Mutations in an antibody Fv against an RxLR effector

The target was an RxLR effector protein from Phytophthora parasitica.

Target sequence: MSDLAKTLELGQTKQFHIDGKSSDDVFKILELNKAGDQLFTNQQLPRLLDYVSTAKKKNSNLDEIATLRSFYKDKTLAKMISAAGEGDTKSALVTKVEKALKKDNPSN

Starting Fv, numbered sequentially along each chain: VH: EVQLVESGGGLIQPGGSLRLSCAASGLTLSKYYMSWVRQAPGKGLEWVSVIIPSGSTIYADSVKGRFTISRDNSKNTLYLQMNSLRAEDTAVYYCARDDDYAISWGQGTLVTVSS VL: DIQMTQSPSSLSASVGDRVTITCQASQDILDLLNWYQQKPGKAPKLLIYDASNLHTGVPSRFSGSGSGTDFTFTISSLQPEDIATYYCQQNMIQPSTFGQGTRLEIK

In silico complex, binder last:
């Protein structure tokens, strides 16, 4: 089941590239726009970020944060980080985004 | 005090082009989400486009491919290039600073698209 | 895009009345909803941000509440200068979308 699900997801991602889907299209297709404050724990978020990295270039370290900022304002991202915050792990992505938001909004 | 002043509106025939400008003072445009919002006569507010600090742009489906938002950071000015204008594009066009909430709005510039 | 539906589309009330306007989002927007007042011939003015916070200088007769998908805007005692159209706006996901507006008139 897990292996079949991964195979279907890889095939879907390949079809997105063939169809020329924009990052906005993929965001909506993966229903990340409906994640509410659970964006950073949504298991489809890595798929979007990988898609953007593959579509543009694989050498930009800031593409993940820029991609999130194209969909969500800094205040929204901060609320989502707070909602994700307690679990037994903050993901590396949450930590990176939190650091960028604090650097850009030091009074927060 | 933040001021946003739109200009460039006017009367144009369908299929024509206009470029709107929004001159800003009291803020640095490139640090903020900057939006165009329009309002057809007697109608509600409709979001048109946004440019974010990184320079990425997002458009409403109704204008995608016809309108281009841009900015000139050296002049602290926001632009909306409107091509292939249609009658339904007739509206007052506002620019707004739109990060967390649209605190600052310009007074608007009227675009009329009519034969 | 997130659809924002206001109710009612228009209403008339007397000075001193309590006025309530509702806004419903097509999906969960947390508390990231703003309320604007627009008087005829003027640009919109922010009244309330993040569902319930009064913007600086806004009279205390204005209030907002709600979270998730259902939001309420209230004028506790209507004044003549409150004649305007009121808009909600979700500010969670780009593009930030507006409700269709509620036109408020005095009887």
């Amino acid at each position: 089941m897990s292996d079949l699900a991964k195979t279907l997801e890889l095939g879907q991602t390949k079809q997105f590239h063939i169809d020329g889907k924009s990052s906005d299209d993929v965001f909506k297709i993966l229903e990340l726009n409906k994640a509410g404050d659970q964006l950073f724990t949504n298991q489809q978020l890595p798929r979007l970020l990988d898609y953007v990295s593959t579509a543009k270039k694989k050498n930009s370290n800031l593409d993940e944060i820029a991609t999130l900022r194209s969909f969500y304002k800094d205040k929204t991202l901060a609320k989502m980080i707070s909602a994700a915050g307690e679990g037994d792990t903050k993901s590396a992505l949450v930590t990176k985004v939190e650091k960028a938001l604090k650097k850009d909004n030091p009074s927060n | 005090e933040v001021q946003l002043v739109e200009s460039g509106g006017g009367l144009i025939q369908p299929g024509g082009s206009l470029r709107l400008s929004c001159a800003a003072s009291g803020l640095t445009l490139s640090k903020y989400y900057m939006s165009w919002v329009r309002q057809a006569p007697g109608k509600g507010l409709e979001w048109v486009s946004v440019i974010i600090p990184s320079g990425s742009t997002i458009y409403a489906d109704s204008v995608k491919g016809r309108f281009t938002i841009s900015r000139d950071n050296s002049k602290n000015t926001l632009y909306l290039q409107m091509n292939s204008l249609r009658a339904e594009d007739t509206a007052v066009y506002y620019c707004a600073r739109d990060d967390d909430y649209a605190i600052s709005w310009g007074q608007g510039t009227l675009v009329t698209v009519s034969s | 895009d997130i659809q924002m539906t206001q109710s009612p589309s228009s209403l008339s009330a007397s000075v001193g009345d309590r006025v309530t306007i509702t806004c419903q989002a097509s999906q969960d927007i947390l508390d990231l909803l703003n309320w604007y007042q627009q008087k005829p011939g003027k640009a919109p003015k922010l009244l309330i941000y993040d569902a319930s916070n009064l913007h600086t200088g806004v009279p205390s007769r204005f209030s907002g509440s709600g979270s998730g998908t259902d939001f309420t805007f209230t004028i506790s005692s209507l004044q003549p200068e409150d004649i305007a159209t009121y808009y909600c706006q979700q500010n969670m996901i780009q593009p930030s979308t507006f409700g269709q507006g509620t036109r408020l008139e005095i009887k």

All structures and effects on binding described here were predicted by calculation rather than measured.

In the first round, heavy-chain Y33H in CDR-H1 gave a predicted gain and became the current lead. The tyrosine had hydrogen-bonded to the backbone of target Arg69 and Tyr72 and rested against Lys73. Histidine instead lay against target Asp74 and hydrogen-bonded to Asn105 and the backbone of Asp104. Heavy-chain Pro53 and Ser54 also engaged target Asp104, while light-chain Ile93 left target Asn33. The smaller ring, able to donate and accept hydrogen bonds, probably let the heavy chain settle against this polar patch.

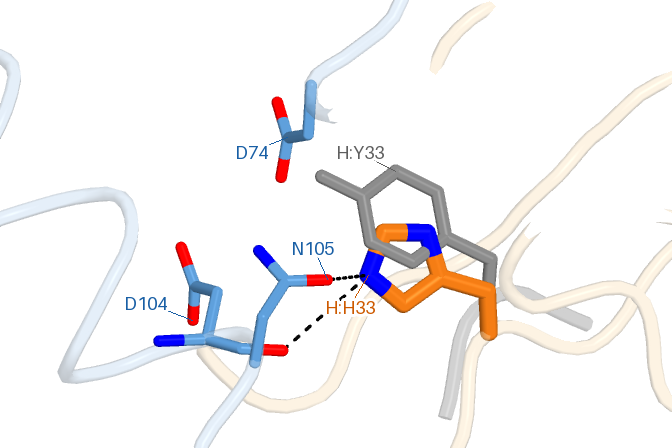
Heavy-chain Y33H, with the old binder laid onto the new pose, the old side chain gray, the new one orange, and target Asp74, Asp104 and Asn105 blue. Dashes in these pictures mark polar contacts in a single prediction; the text goes by what most predictions agree on, which may be fewer bonds.

Heavy-chain I52E in CDR-H2 ranked lower in round two and was dropped. Isoleucine had packed against target Asp104. Glutamate formed a salt bridge with target Arg69 but also brought its negative charge close to Asp74 and Asp104, and that repulsion plausibly outweighed the new ion pair.

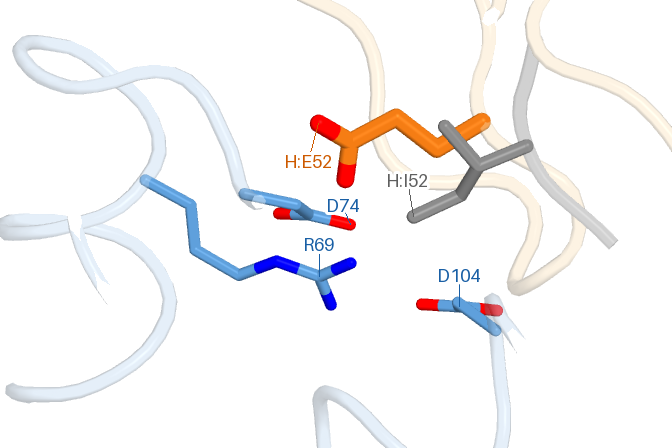
Heavy-chain I52E with target Arg69, Asp74 and Asp104.

Round three tried light-chain D50E in CDR-L2, which left predicted affinity about the same. Both acids formed a salt bridge with target Lys75, although light-chain Leu32 lost its contact with that lysine in the variant. The flexible lysine seemed to accommodate either length of partner, and aspartate was retained.

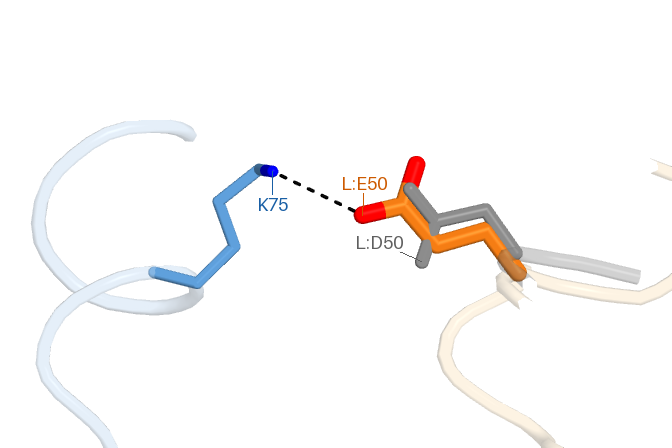
Light-chain D50E with target Lys75.

In round four, light-chain I93H in CDR-L3 outperformed the current lead in silico and was carried forward. Histidine lay against target Tyr72, as isoleucine had, and heavy-chain Ile58 gained a contact with target Arg69. An aromatic, polar ring may suit the tyrosine better than a branched hydrocarbon does, but the contacts did not settle the cause.

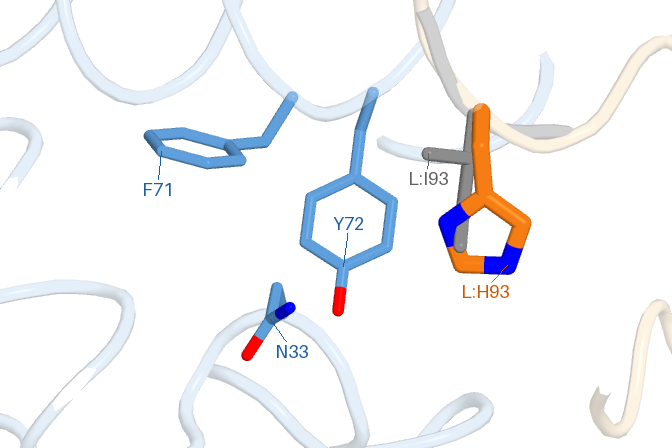
Light-chain I93H with target Asn33, Phe71 and Tyr72.

Light-chain L32Y in CDR-L1 brought a predicted loss in round five and was set aside. Leucine had nestled against target Lys75, Thr76 and Lys79, whereas tyrosine kept only Thr76 and Lys79. The salt bridge from light-chain Asp31 to target Lys79 also disappeared, as did the contact between light-chain Met92 and target Tyr72. The larger, rigid ring may have fitted poorly and disturbed its neighbors.

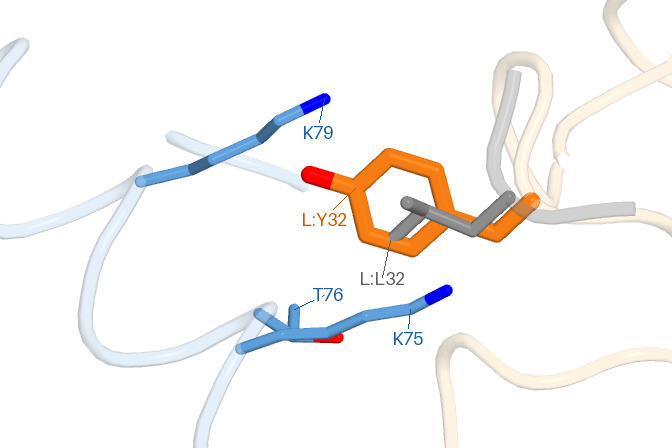
Light-chain L32Y with target Lys75, Thr76 and Lys79.

Round six combined light-chain L30M, L32Y and N91T, and predicted affinity was far lower. In CDR-L1, methionine made firmer contact with target Asp37, and tyrosine kept the leucine's partners. In CDR-L3, threonine lost the asparagine's hydrogen bond to target Lys73 and only grazed Lys73 and Thr76, although heavy-chain Asp98 gained a salt bridge to that lysine. The loss exceeded that of L32Y alone, but the excess could not be assigned to either added mutation. None was kept.

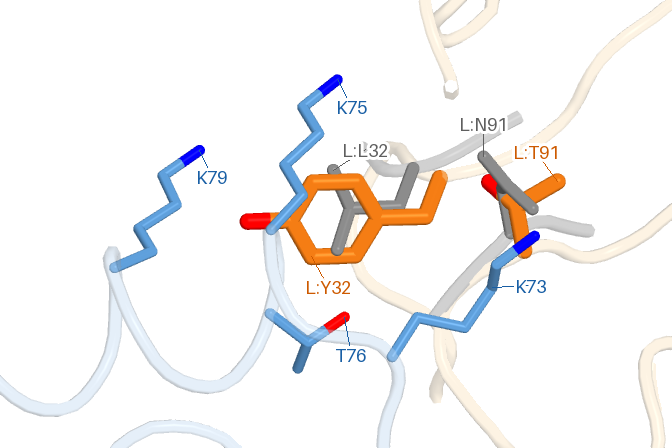
Light-chain L32Y and N91T with target Lys73, Lys75, Thr76 and Lys79.

Light-chain D31S in CDR-L1 ranked about level with the current lead in round seven and was not adopted. Serine gave up the salt bridge to target Lys79 and found no lasting contact. That ion pair apparently contributed little, so its disappearance was unlikely to explain the earlier result for L32Y.

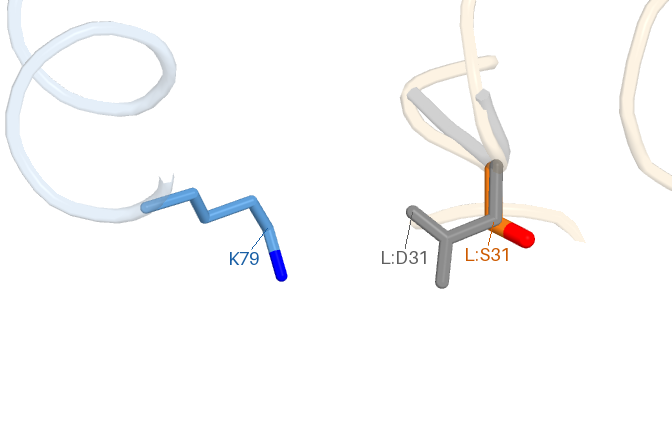
Light-chain D31S with target Lys79.

In round eight, heavy-chain D100S in CDR-H3 was neither favored nor disfavored by the calculation. Serine rested against target Lys75 just as aspartate had, and heavy-chain Asp98 gained a salt bridge to target Lys73. The charge at the mutated position seemed dispensable, though the aspartate stayed.

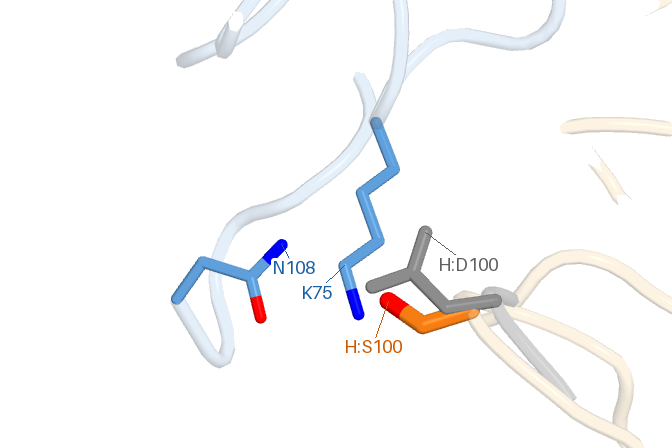
Heavy-chain D100S with target Lys75 and Asn108.

Round nine introduced heavy-chain Y32G in CDR-H1, with no appreciable predicted change. Tyrosine had only brushed target Ser107, and glycine made no persistent contact. Tolerance of losing the entire ring suggested a peripheral position. The current lead was unchanged.

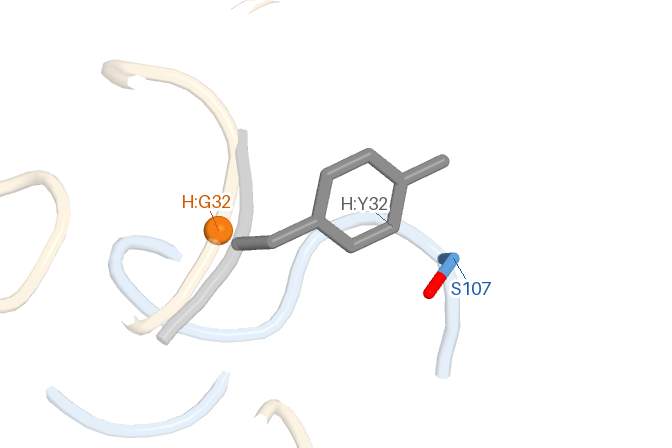
Heavy-chain Y32G with target Ser107.

Heavy-chain S54G, joined by light-chain D50E and N91L, produced a large predicted loss in round ten and the set was discarded. Glycine in CDR-H2 lost the serine's hydrogen bonds to target Asp104. Heavy-chain His33 and Ile52 also let go of that residue, and heavy-chain Ile58 left target Arg69. On the light chain, glutamate kept the bridge to target Lys75, while leucine traded the hydrogen bond to target Lys73 for packing and a backbone hydrogen bond to Thr76. Heavy-chain Asp98 again paired with target Lys73. Since D50E alone had been neutral, S54G, N91L or both were the likelier causes.

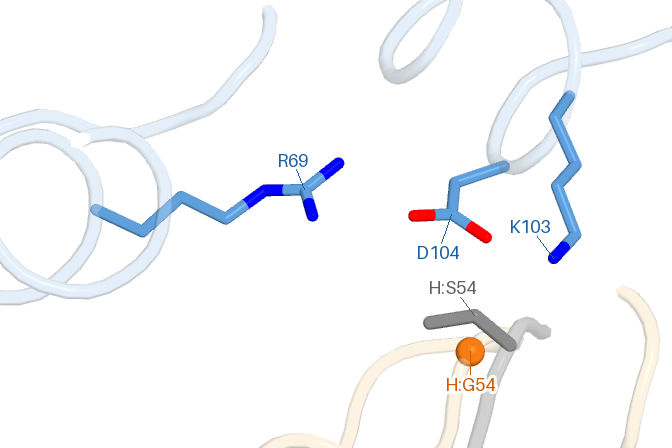
Heavy-chain S54G with target Arg69, Lys103 and Asp104.

With heavy-chain Y32N in round eleven, predicted affinity was essentially unchanged, and tyrosine was kept. The glancing contact with target Ser107 vanished, and asparagine found no regular partner. The bridge from heavy-chain Asp98 to target Lys73 reappeared, once more without evident benefit.

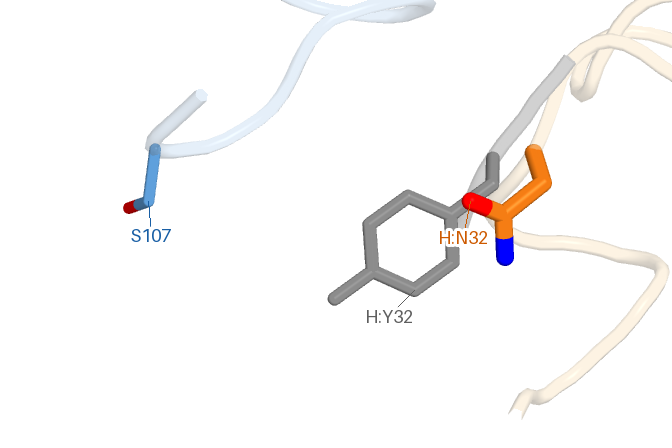
Heavy-chain Y32N with target Ser107.

Round twelve restored the starting residue through heavy-chain H33Y, which ranked far lower and was rejected. Histidine had engaged target Asp74, Asp104 and Asn105. With tyrosine, the Fv could not be placed reliably on the target, so no new contacts could be read. Because the reversion came alone, it supported the importance of the histidine.

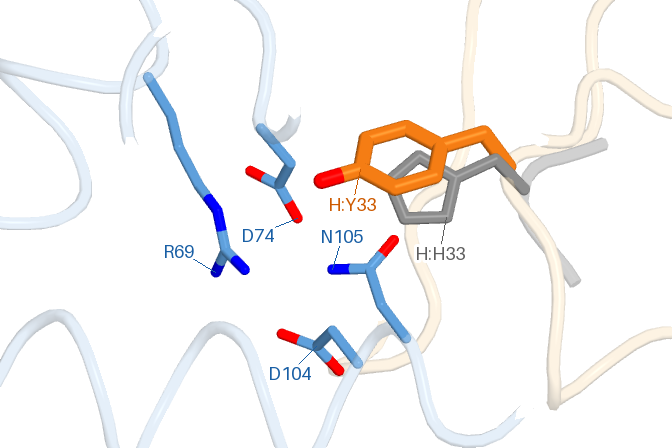
Heavy-chain H33Y, with the variant laid onto the earlier design's pose, beside target Arg69, Asp74, Asp104 and Asn105.

In round thirteen, heavy-chain I58Q with light-chain L30M and M92A was favored by the calculation and became the current lead. Glutamine in CDR-H2 only skimmed target Ala66, Arg69 and Ser70, where isoleucine had packed against Arg69. Light-chain Met30 spread across target Asp37, Thr76 and Lys79, whereas leucine had scarcely reached Asp37. Alanine in CDR-L3 surrendered packing against target Gly36, Tyr72 and Thr76 but kept the backbone hydrogen bonds to Lys73 and Thr76.

Elsewhere, light-chain Gln27 lost its hydrogen bond to target Asn33, and light-chain Asn91 switched from hydrogen bonding to packing against target Lys73, so neither bond appeared essential. Shrinking light-chain residue 92 may have made room for the new methionine, but no mutation in this set was tested alone.

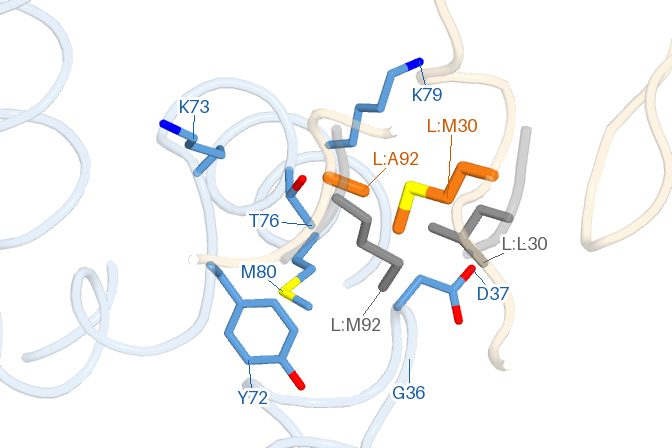
Light-chain M92A and L30M with target Gly36, Asp37, Tyr72, Lys73, Thr76 and Lys79.

Heavy-chain I52L with light-chain L32Y and S96D underperformed in silico in round fourteen and was not retained. Leucine touched target Arg69 as well as Asp104, and aspartate in CDR-L3 turned a faint contact with target Lys73 into a salt bridge. However, light-chain Tyr32 and Asp31 both lost target Lys79, and light-chain Met30 and Asn91 lost packing against target Asp37 and Lys73, respectively. Given its result alone, L32Y was a plausible contributor.

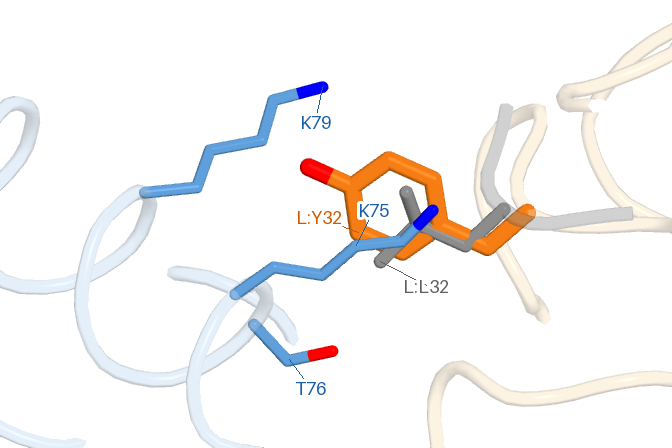
Light-chain L32Y with target Lys75, Thr76 and Lys79.

Round fifteen brought together heavy-chain H33Y and I52L and light-chain L32D, a set strongly disfavored by the calculation and dropped. The replaced residues had contacted both the patch around target Asp104 and the stretch from Lys75 to Lys79. No dependable binding geometry emerged for the variant. H33Y alone had done the same, so little could be inferred about its companions.

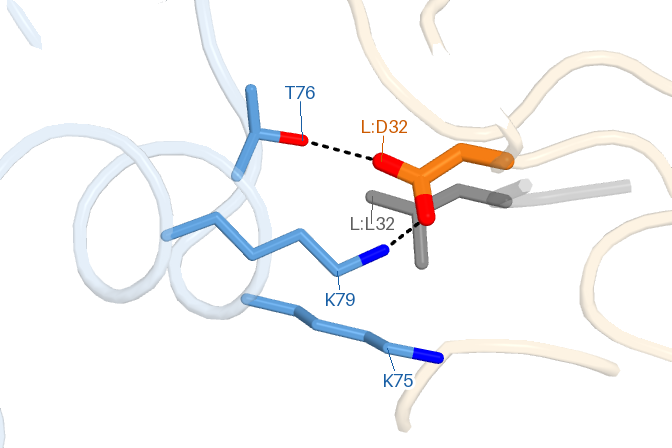
Light-chain L32D with target Lys75, Thr76 and Lys79.

For heavy-chain I52L with light-chain L32D and A92F, in round sixteen, predicted affinity was far lower, and the current lead stood. Leucine kept the contact with target Asp104. Aspartate replaced nonpolar packing with salt bridges to target Lys75 and Lys79. Phenylalanine covered target Gly36, Tyr72 and Thr76 but lost the backbone hydrogen bond to Lys73, and light-chain Met30 and Gln94 lost packing against target Lys79 and Lys73, respectively. The cost of stripping water from a charge, or crowding by the ring, could have been responsible, but the effects were not separated.

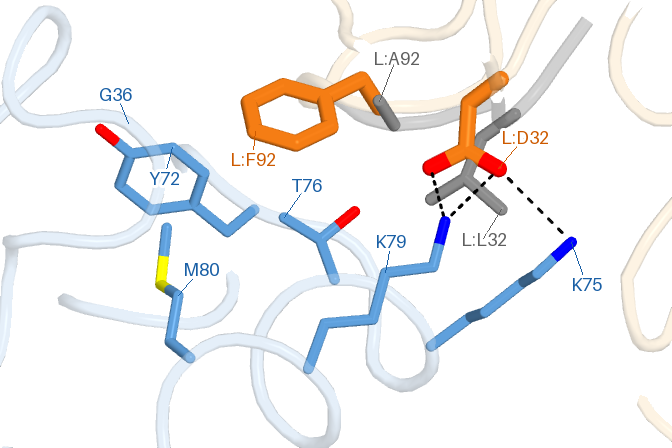
Light-chain A92F and L32D with target Gly36, Tyr72, Lys75, Thr76 and Lys79.

Light-chain D31E performed on a par with the current lead in silico in round seventeen and was not taken up. Glutamate preserved the salt bridge to target Lys79, while light-chain Met30 slipped off target Asp37. Together with D31S, this suggested that neither length nor charge mattered much here.

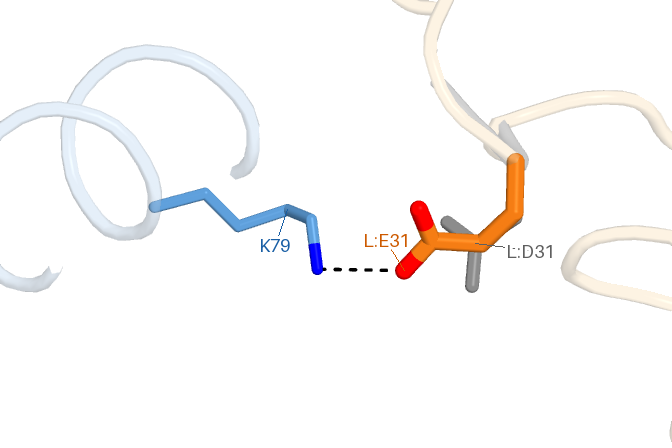
Light-chain D31E with target Lys79.

In round eighteen, heavy-chain P53K in CDR-H2 gave a predicted loss, and proline was kept. Lysine maintained the packing against target Asp104 and added a hydrogen bond to its backbone, but heavy-chain His33 and Ser54 lost their own hydrogen bonds to that residue. The rigid proline had probably held the loop in a shape that served its neighbors.

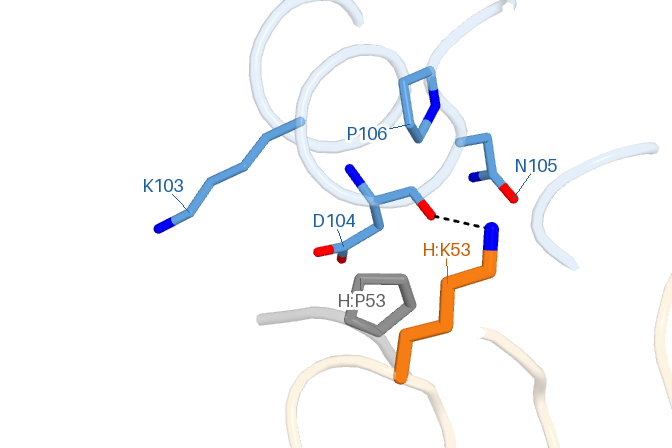
Heavy-chain P53K with target Lys103, Asp104, Asn105 and Pro106.

The best design overall came from round thirteen and carried heavy-chain Y33H and I58Q with light-chain L30M, M92A and I93H. It ranked far higher than the starting Fv, and its interface was predicted with confidence.

Final Fv: VH: EVQLVESGGGLIQPGGSLRLSCAASGLTLSKYHMSWVRQAPGKGLEWVSVIIPSGSTQYADSVKGRFTISRDNSKNTLYLQMNSLRAEDTAVYYCARDDDYAISWGQGTLVTVSS VL: DIQMTQSPSSLSASVGDRVTITCQASQDIMDLLNWYQQKPGKAPKLLIYDASNLHTGVPSRFSGSGSGTDFTFTISSLQPEDIATYYCQQNAHQPSTFGQGTRLEIK

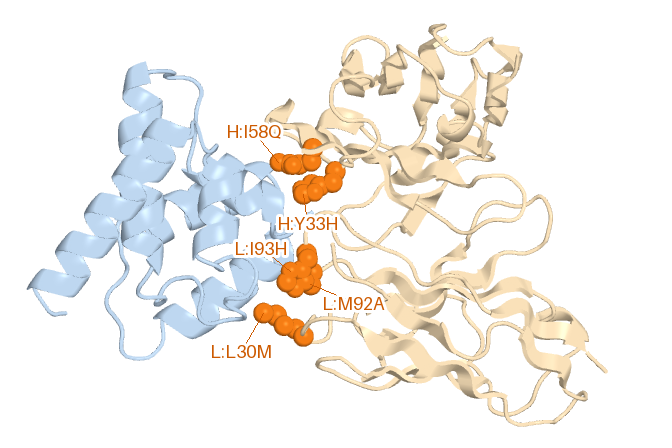
The whole final complex, with the target pale blue, the binder pale orange, and side chains that differ from the start as orange spheres.

On the heavy chain, the predictions favored a compact hydrogen-bonding arrangement around target Asp104. Heavy-chain His33 had the clearest support, accompanied by packing from heavy-chain Ile52 and Pro53 and hydrogen bonds from heavy-chain Ser54. On the light chain, they favored a moderately sized aliphatic residue, Leu32, against target Lys75, Thr76 and Lys79, and histidine at position 93 beside target Tyr72. Flexible light-chain Met30, small light-chain Ala92 and polar heavy-chain Gln58 were supported only as a set. The backbones of light-chain Ala92 and Gln94 paired with those of target Lys73 and Phe71, and either acid at light-chain position 50 could bridge to target Lys75. Heavy-chain positions 32 and 100 and light-chain position 31 tolerated the substitutions tried.

The predictions argued against tyrosine at heavy-chain position 33 or light-chain position 32, glutamate at heavy-chain position 52, and lysine at heavy-chain position 53. Replacing heavy-chain Ser54 or light-chain Asn91, and introducing light-chain Asp32 or Phe92, were disfavored in combinations and remained individually untested. Although the site was rich in lysine, no variant that added a salt bridge ranked higher: the calculation appeared to favor close fit and well-placed hydrogen bonds over extra charge.